The target is an exonuclease from Aquificota, possibly a single domain of it.

Target sequence: MLTIFHNFASQIKLEEMARTALAYGTDLIVVSKATGMAAQAGIPTVSRLVFEKGGKLLVTHSLEEALEVLKPKEVFLITDLAEEELRREEVSPEAAFVFFGNYPVKKEEELGKLRFISPKGLSEVAQVCLLFERYKG

Starting binder sequence: DELPRAFLLLMSEGSEGYIKLQVAETPEGRYTVTQYDPDGNPLATEELDAEEFERFLQFVRRLLLQ

The predicted pose of the binder on its target:
Amino acid sequence: MLTIFHNFASQIKLEEMARTALAYGTDLIVVSKATGMAAQAGIPTVSRLVFEKGGKLLVTHSLEEALEVLKPKEVFLITDLAEEELRREEVSPEAAFVFFGNYPVKKEEELGKLRFISPKGLSEVAQVCLLFERYKG
Amino acid sequence: DELPRAFLLLMSEGSEGYIKLQVAETPEGRYTVTQYDPDGNPLATEELDAEEFERFLQFVRRLLLQ
């Protein structure tokens, strides 16, 4: 399972996303379009965390570039804007799950399937936890 | 007129440290790939045409997903 942390502006939030994914045994962190303190301080911290665990880090300017590099067979855009819940049978090792620091814009919505993780209203960090707890395996 | 795209790839290779790569697209549609040491000093730079870059991305993808 691939996780992509897209368009985060908060340093603390981006770091928590990365710490969570690393704690679940992920060895690749992907960050796209980080801005503000997430870019200036969050990415350096994430780089150190990944290095300490012997993992890999991909940082891209856009979501499209991350998908071009990774070429996942399926892309799920995790957002409470979605009408359809993520189904366990859709999850595979070759799928990518995009988490958004800000709601996706229209052109980003075209890059994958919009899905929500129940219940709506959770923080992005909690949604990552639920992805790994409910959908892994 | 598009800004050159760039991305950072950081990989750990055991006790030897990590590999830092920066990729940039030139206005002419070619690509530069620069390898850096952990201190940020450039170690090597290669220029790739579009076909070579596609193969490079396929190689990068395999390293990331292994």

Every structure and every effect on binding described here is predicted by computation, not measured.

## Trial 1: L8I

Q: The starting binder is the first template, meaning the best design so far. Its Leu8, in the first strand, rests against target Val59 and shares a backbone hydrogen bond with it. What does the replacement L8I do?

A: Predicted affinity is about the same, and the template stays. Ile8 gives up the packing but keeps the hydrogen bond, which suggests that the backbone matters more here than the side chain.

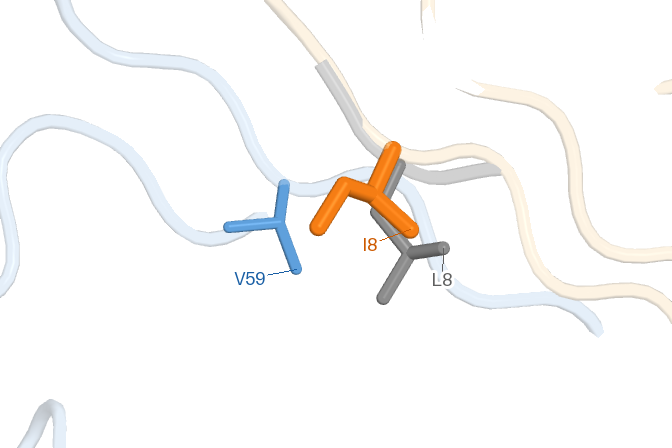
L8I beside target Val59, with the old side chain gray, the new one orange and the target blue. Dashes in these pictures mark polar contacts in a single prediction; some don't hold up in repeat predictions, and the text doesn't count them.

## Trial 2: Y18V

Q: Binder Tyr18, in the second strand, lies against target Phe51. How does Y18V fare?

A: The modelled interface is no better or worse, so Tyr18 stays. Valine still reaches Phe51, and a small nonpolar group may suffice in this pose, although the binder loses some contacts elsewhere with target Gly55, Lys56 and Leu57.

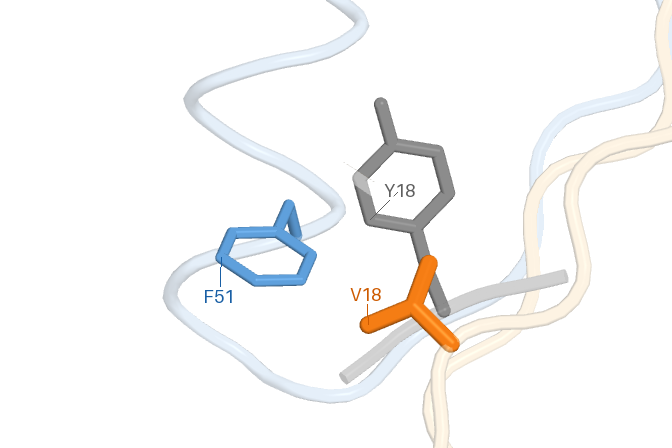
Y18V next to target Phe51.

## Trial 3: L63A

Q: Leu63, in the binder's helix, hydrogen-bonds through its backbone to target Lys56. What follows from L63A?

A: There is no predicted gain or loss, and the template is unchanged. Ala63 only grazes Lys56, and binder Arg5 stops packing against target Glu65. The leucine side chain appears to contribute little.

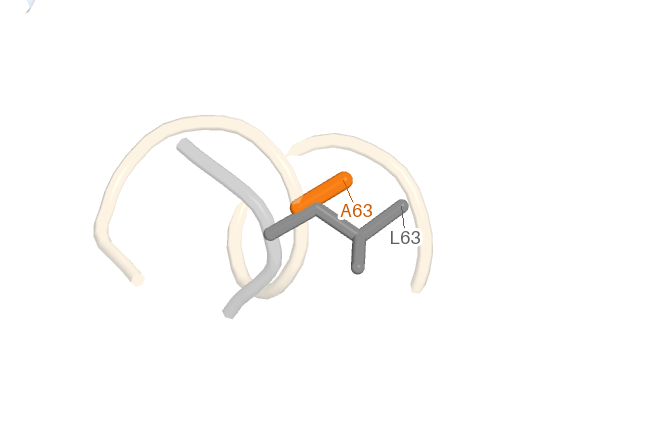
L63A, with no target residue near enough to draw.

## Trial 4: L8V/L63A

Q: Binder Leu8 contacts target Val59, and the backbone of binder Leu63 bonds to target Lys56. What if L8V/L63A shortens both side chains?

A: Predicted binding holds steady, and neither replacement is kept. Both backbone hydrogen bonds survive, which probably explains the tolerance even though Val8 no longer packs against Val59.

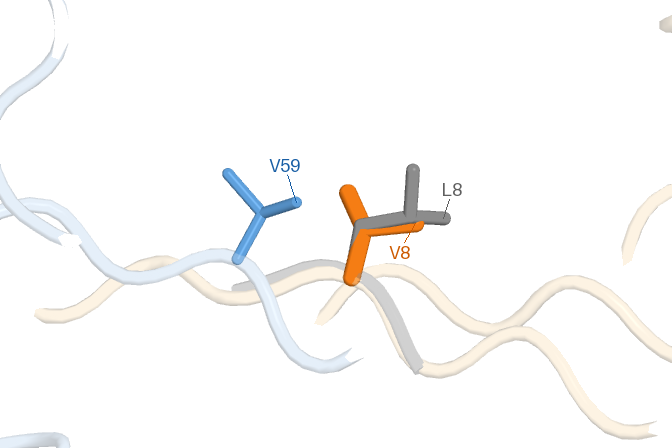
L8V alongside target Val59.

## Trial 5: L8F/L10F/L64N/Q66E

Q: Binder Leu8 touches target Val59, while binder Leu10 touches target Ser47 and pairs with Leu57. Binder Leu64 nestles among target Leu28, Lys56 and Leu58, and binder Gln66 brushes target Asp27 and Lys56. What does L8F/L10F/L64N/Q66E do?

A: The variant is predicted to bind worse and is dropped. It cannot be placed reliably on the target, so its contacts are unknown. A polar asparagine among leucines or bulky rings along the strand could be responsible, but no replacement is isolated.

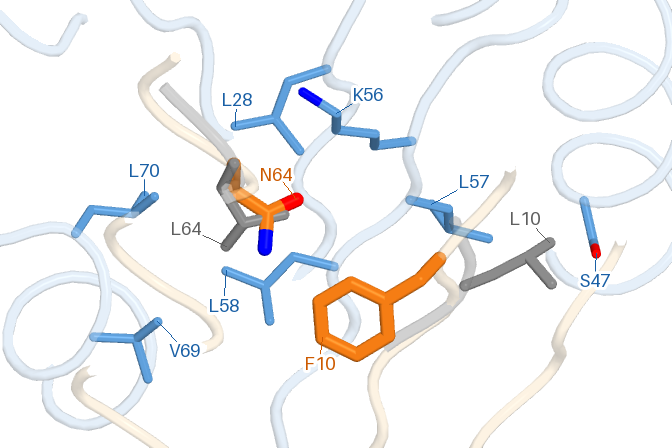
L64N and L10F with target Leu28, Ser47, Lys56, Leu57, Leu58, Val69 and Leu70.

## Trial 6: L8I/L10I/Y18V

Q: Binder Leu8 meets target Val59, Leu10 meets target Ser47 and Leu57, and Tyr18 meets target Phe51. How does L8I/L10I/Y18V compare?

A: Predicted affinity hardly moves, leaving the template in place. Strand pairing and the Phe51 contact persist, plausibly because beta-branched residues suit strands. Packing against Ser47 and Val59 disappears, and binder Glu54 approaches the similarly charged target Glu68.

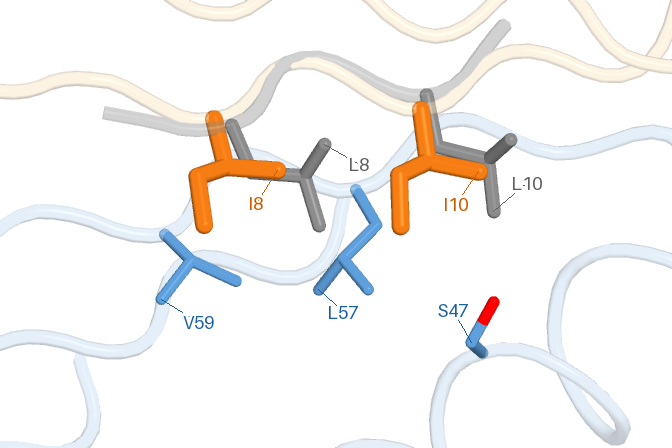
L10I and L8I with target Ser47, Leu57 and Val59.

## Trial 7: A6M/S12N

Q: Binder Ala6 scarcely reaches target Thr60, His61 and Glu65. Binder Ser12, in a loop, touches target Gly54 and shares a backbone hydrogen bond with Gly55. What comes of A6M/S12N?

A: The modelled interface improves, and this becomes the template. Met6 packs against Thr60, while Asn12 only skims Gly54. Binder Leu9 takes over from Leu10 in pairing with target Leu57, and binder Leu8 loses its bond to target Val59. The strand seems to slide by one residue, perhaps into a better fit, though neither replacement can be credited alone.

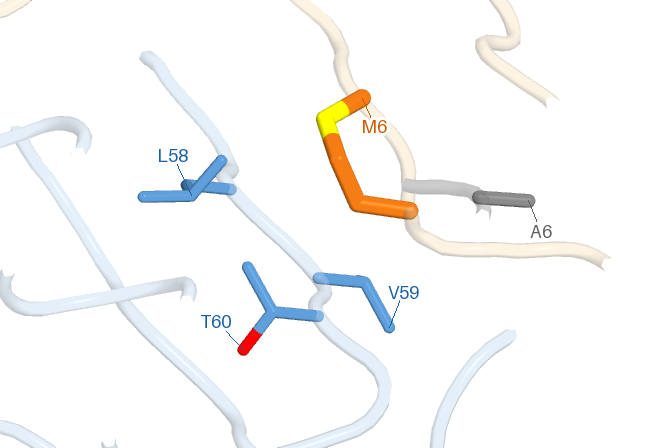
A6M near target Leu58, Val59 and Thr60.

## Trial 8: G14D

Q: Gly14 sits in a binder loop with no consistent target contact. What is the effect of G14D?

A: Predicted affinity rises, and Asp14 is carried forward. It makes no lasting contact either, so the contacts do not explain the result.

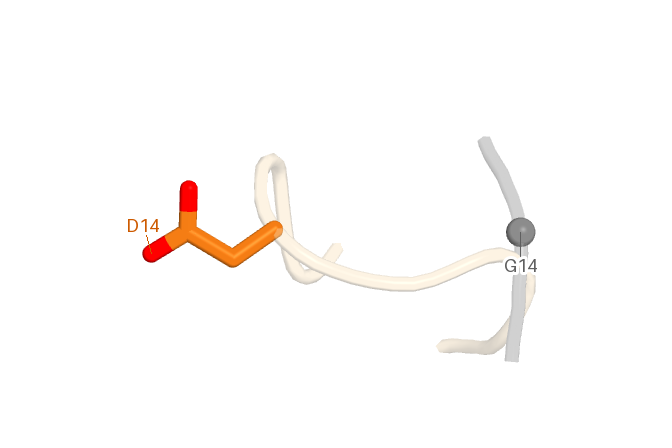
G14D, with the old binder overlaid on the new pose and no target residue close enough to draw.

## Trial 9: M11P

Q: Binder Met11, at the end of the first strand, now lies against target Phe51 and Gly54. What happens with M11P?

A: Proline is predicted to stabilize the complex and joins the template. Pro11 contacts target Gly55 and Lys56, and binder Tyr18 gains hydrogen bonds to the backbone of target Val50, Phe51 and Gly54. The rigid ring may fix the end of the strand while leaving room for the tyrosine hydroxyl.

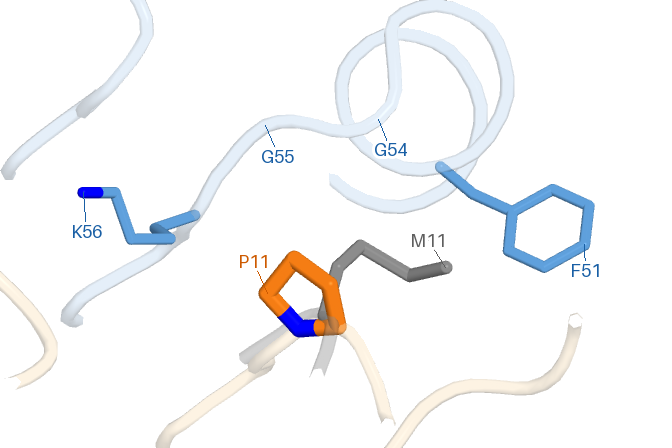
M11P among target Phe51, Gly54, Gly55 and Lys56.

## Trial 10: F7Y/P11N/Y18L/R61K

Q: Binder Phe7 pairs with target Val59, Pro11 touches target Gly55 and Lys56, and Tyr18 bonds to the target backbone around Phe51 and Gly54. Binder Arg61 lies along target Val69, Leu70 and Lys71, bonding to the Leu70 backbone. How does F7Y/P11N/Y18L/R61K fare?

A: The predicted loss is large, and the template stands. Tyr7 preserves the Val59 contacts, and Asn11 moves to Phe51 and Gly54. Leu18 loses steady contact with the target, while Lys61 gives up Val69 and the hydrogen bond. Losing the hydroxyl and guanidinium groups is a plausible cause, though the replacements cannot be separated.

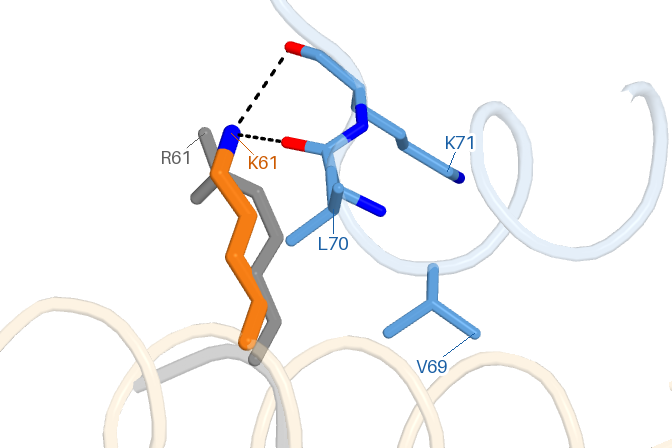
R61K facing target Val69, Leu70 and Lys71.

## Trial 11: L9A

Q: Binder Leu9 packs against target Ser47, Val50 and Leu57 and pairs with the Leu57 backbone. What does L9A do?

A: The variant is predicted to bind about equally well and is not adopted. Ala9 retains only the backbone bond, and binder Tyr18 loses some hydrogen bonds. A new salt bridge from binder Arg5 to target Glu68 may compensate.

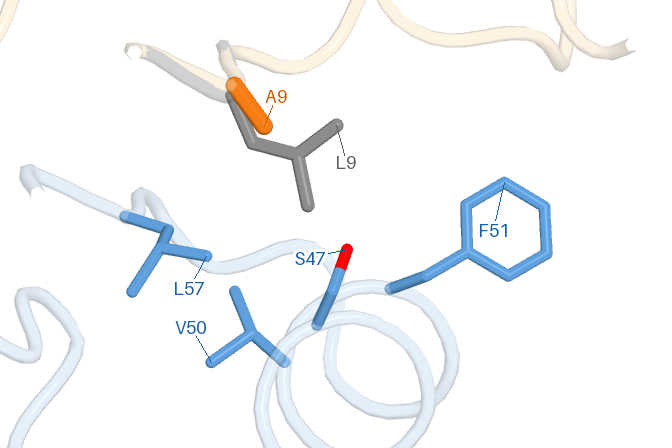
L9A with target Ser47, Val50, Phe51 and Leu57.

## Trial 12: L9A/L10V/E46M

Q: Binder Leu9 still contacts target Ser47, Val50 and Leu57, and Leu10 leans on target Lys56. Glu46, in the binder's fourth strand, has no regular target partner. What about L9A/L10V/E46M?

A: This is a predicted gain, and all three enter the template. Ala9 keeps its backbone bond and touches target Phe51, Val10 stays on Lys56, and Met46 makes no stable contact. Since L9A alone is neutral, the gain presumably needs one or both of the others, but the contacts offer no clear reason.

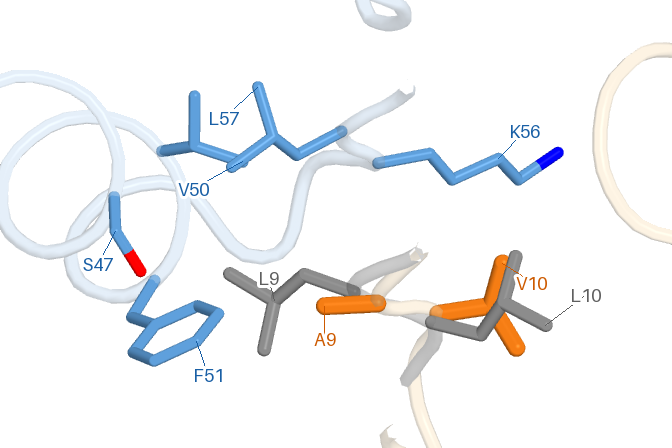
L9A and L10V with target Ser47, Val50, Phe51, Lys56 and Leu57.

## Trial 13: K20V/P38D

Q: Lys20, in the binder's second strand, rests on target Phe51, while binder loop residue Pro38 has no steady partner on the target. What follows from K20V/P38D?

A: Predicted affinity stays level, so the template is retained. Neither new residue engages the target, and binder Phe7 picks up target Leu57. The lysine's contact with Phe51 looks dispensable.

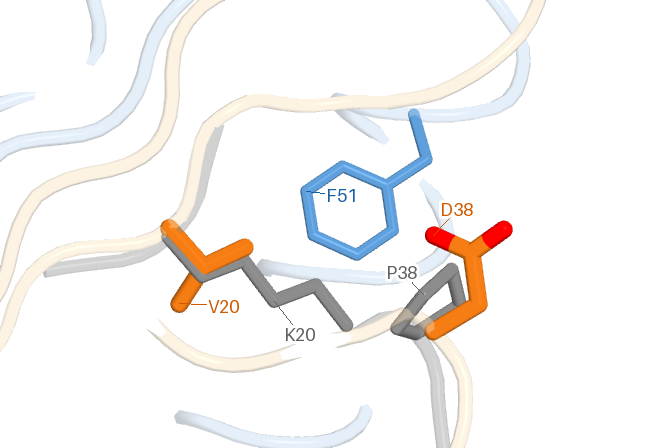
K20V and P38D, shown with target Phe51.

## Trial 14: R5K/P11L/R61L

Q: Binder Arg5 pairs with the backbone of target His61 and forms salt bridges with target Glu65 and Glu68. Binder Pro11 touches target Gly55, and Arg61 holds target Val69, Leu70 and Lys71. How does R5K/P11L/R61L compare?

A: The modelled interface deteriorates sharply, and the variant is discarded. No trustworthy pose emerges. As in trial 10, Pro11 and Arg61 are both replaced, which suggests that at least one matters, although R5K may also contribute.

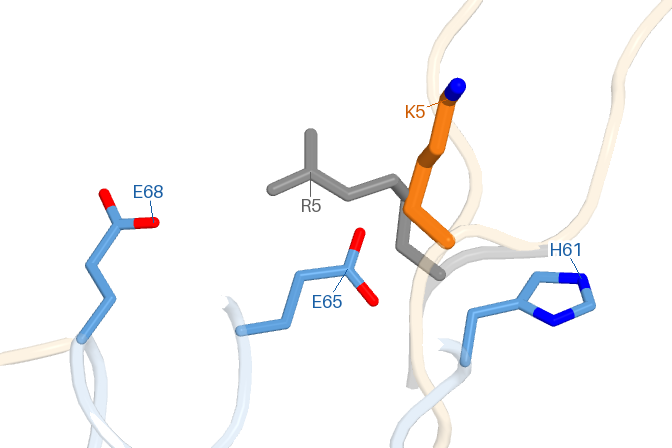
R5K near target His61, Glu65 and Glu68.

## Trial 15: P4R

Q: Binder Pro4, in the loop before the first strand, lightly brushes target His61. What does P4R do?

A: Predicted binding is essentially unchanged, and Pro4 stays. Arg4 also just grazes His61, so its charge apparently finds no partner.

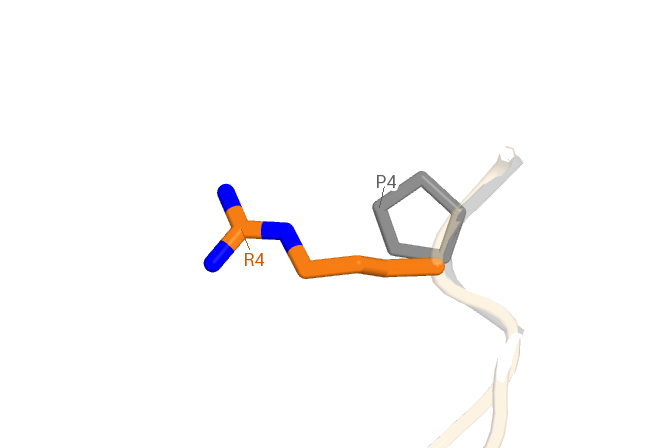
P4R, with no target residue within drawing distance.

## Trial 16: P4R/L8I/A24E/P38D

Q: Binder Pro4 skims target His61, and Leu8 now hardly reaches target Leu57 and Leu58. Binder Ala24, in the second strand, and Pro38 lack stable target contacts. What comes of P4R/L8I/A24E/P38D?

A: The combination is predicted to bind better and becomes the template. Arg4 now packs against target Glu65 and forms a salt bridge with target Glu68. Binder Glu2 gains target His61, while Arg5 trades its Glu65 salt bridge for a backbone hydrogen bond. Ile8 remains marginal, and Glu24 and Asp38 find no target partner. Arginine plausibly suits this acidic patch, but P4R alone is neutral, so the gain seems to depend on its companions.

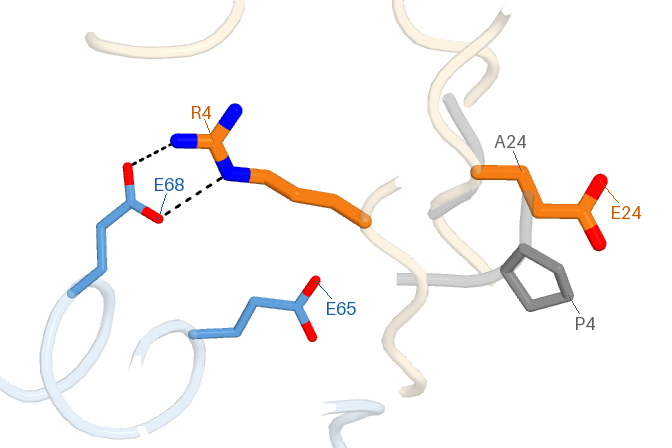
P4R and A24E with target Glu65 and Glu68, the old binder overlaid on the new pose.

## What this target wants

The best design comes from trial 16 and is predicted to bind far better than the start. It carries P4R/A6M/L8I/L9A/L10V/M11P/S12N/G14D/A24E/P38D/E46M.

Its sequence: DELRRMFIAVPNEDSEGYIKLQVEETPEGRYTVTQYDDDGNPLATMELDAEEFERFLQFVRRLLLQ

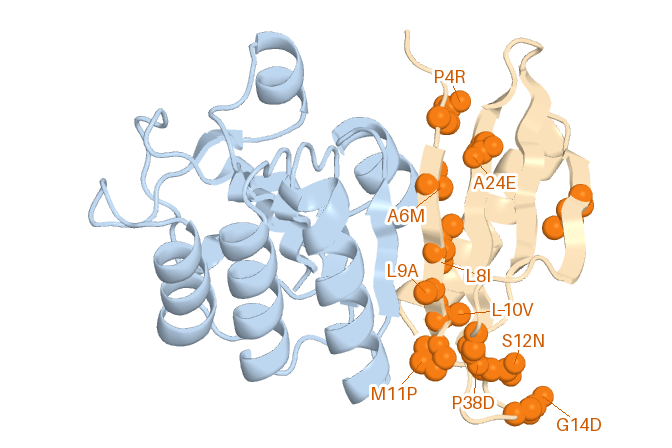
The whole final complex, with the target pale blue, the binder pale orange and side chains that differ from the start as orange spheres.

The predictions favor a binder strand that pairs with the target's backbone, joining binder positions 5, 7 and 9 to target His61, Val59 and Leu57. Nonpolar side chains accompany it: binder Met6 covers target Thr60 and Val69, and Phe7 covers target Leu57. Alanine suffices at position 9, and positions 8 and 10 accept different aliphatic residues.

At one end of the strand, the models favor a rigid Pro11 together with Tyr18, whose ring meets target Phe51 and whose hydroxyl reaches the target backbone. At the other, they favor positive charge near target Glu65 and Glu68, provided it can reach them. On the binder helix, Arg61 bonds to the backbone of target Leu70, while the hydrophobic Leu64 and Leu65 cover target Leu28, Leu58 and Leu2.

The predictions argue against replacing binder Pro11 and Arg61 together, and against combining aromatic residues at positions 8 and 10 with a polar one at 64. Both cautions come from grouped replacements, so the cost of each single change remains uncertain.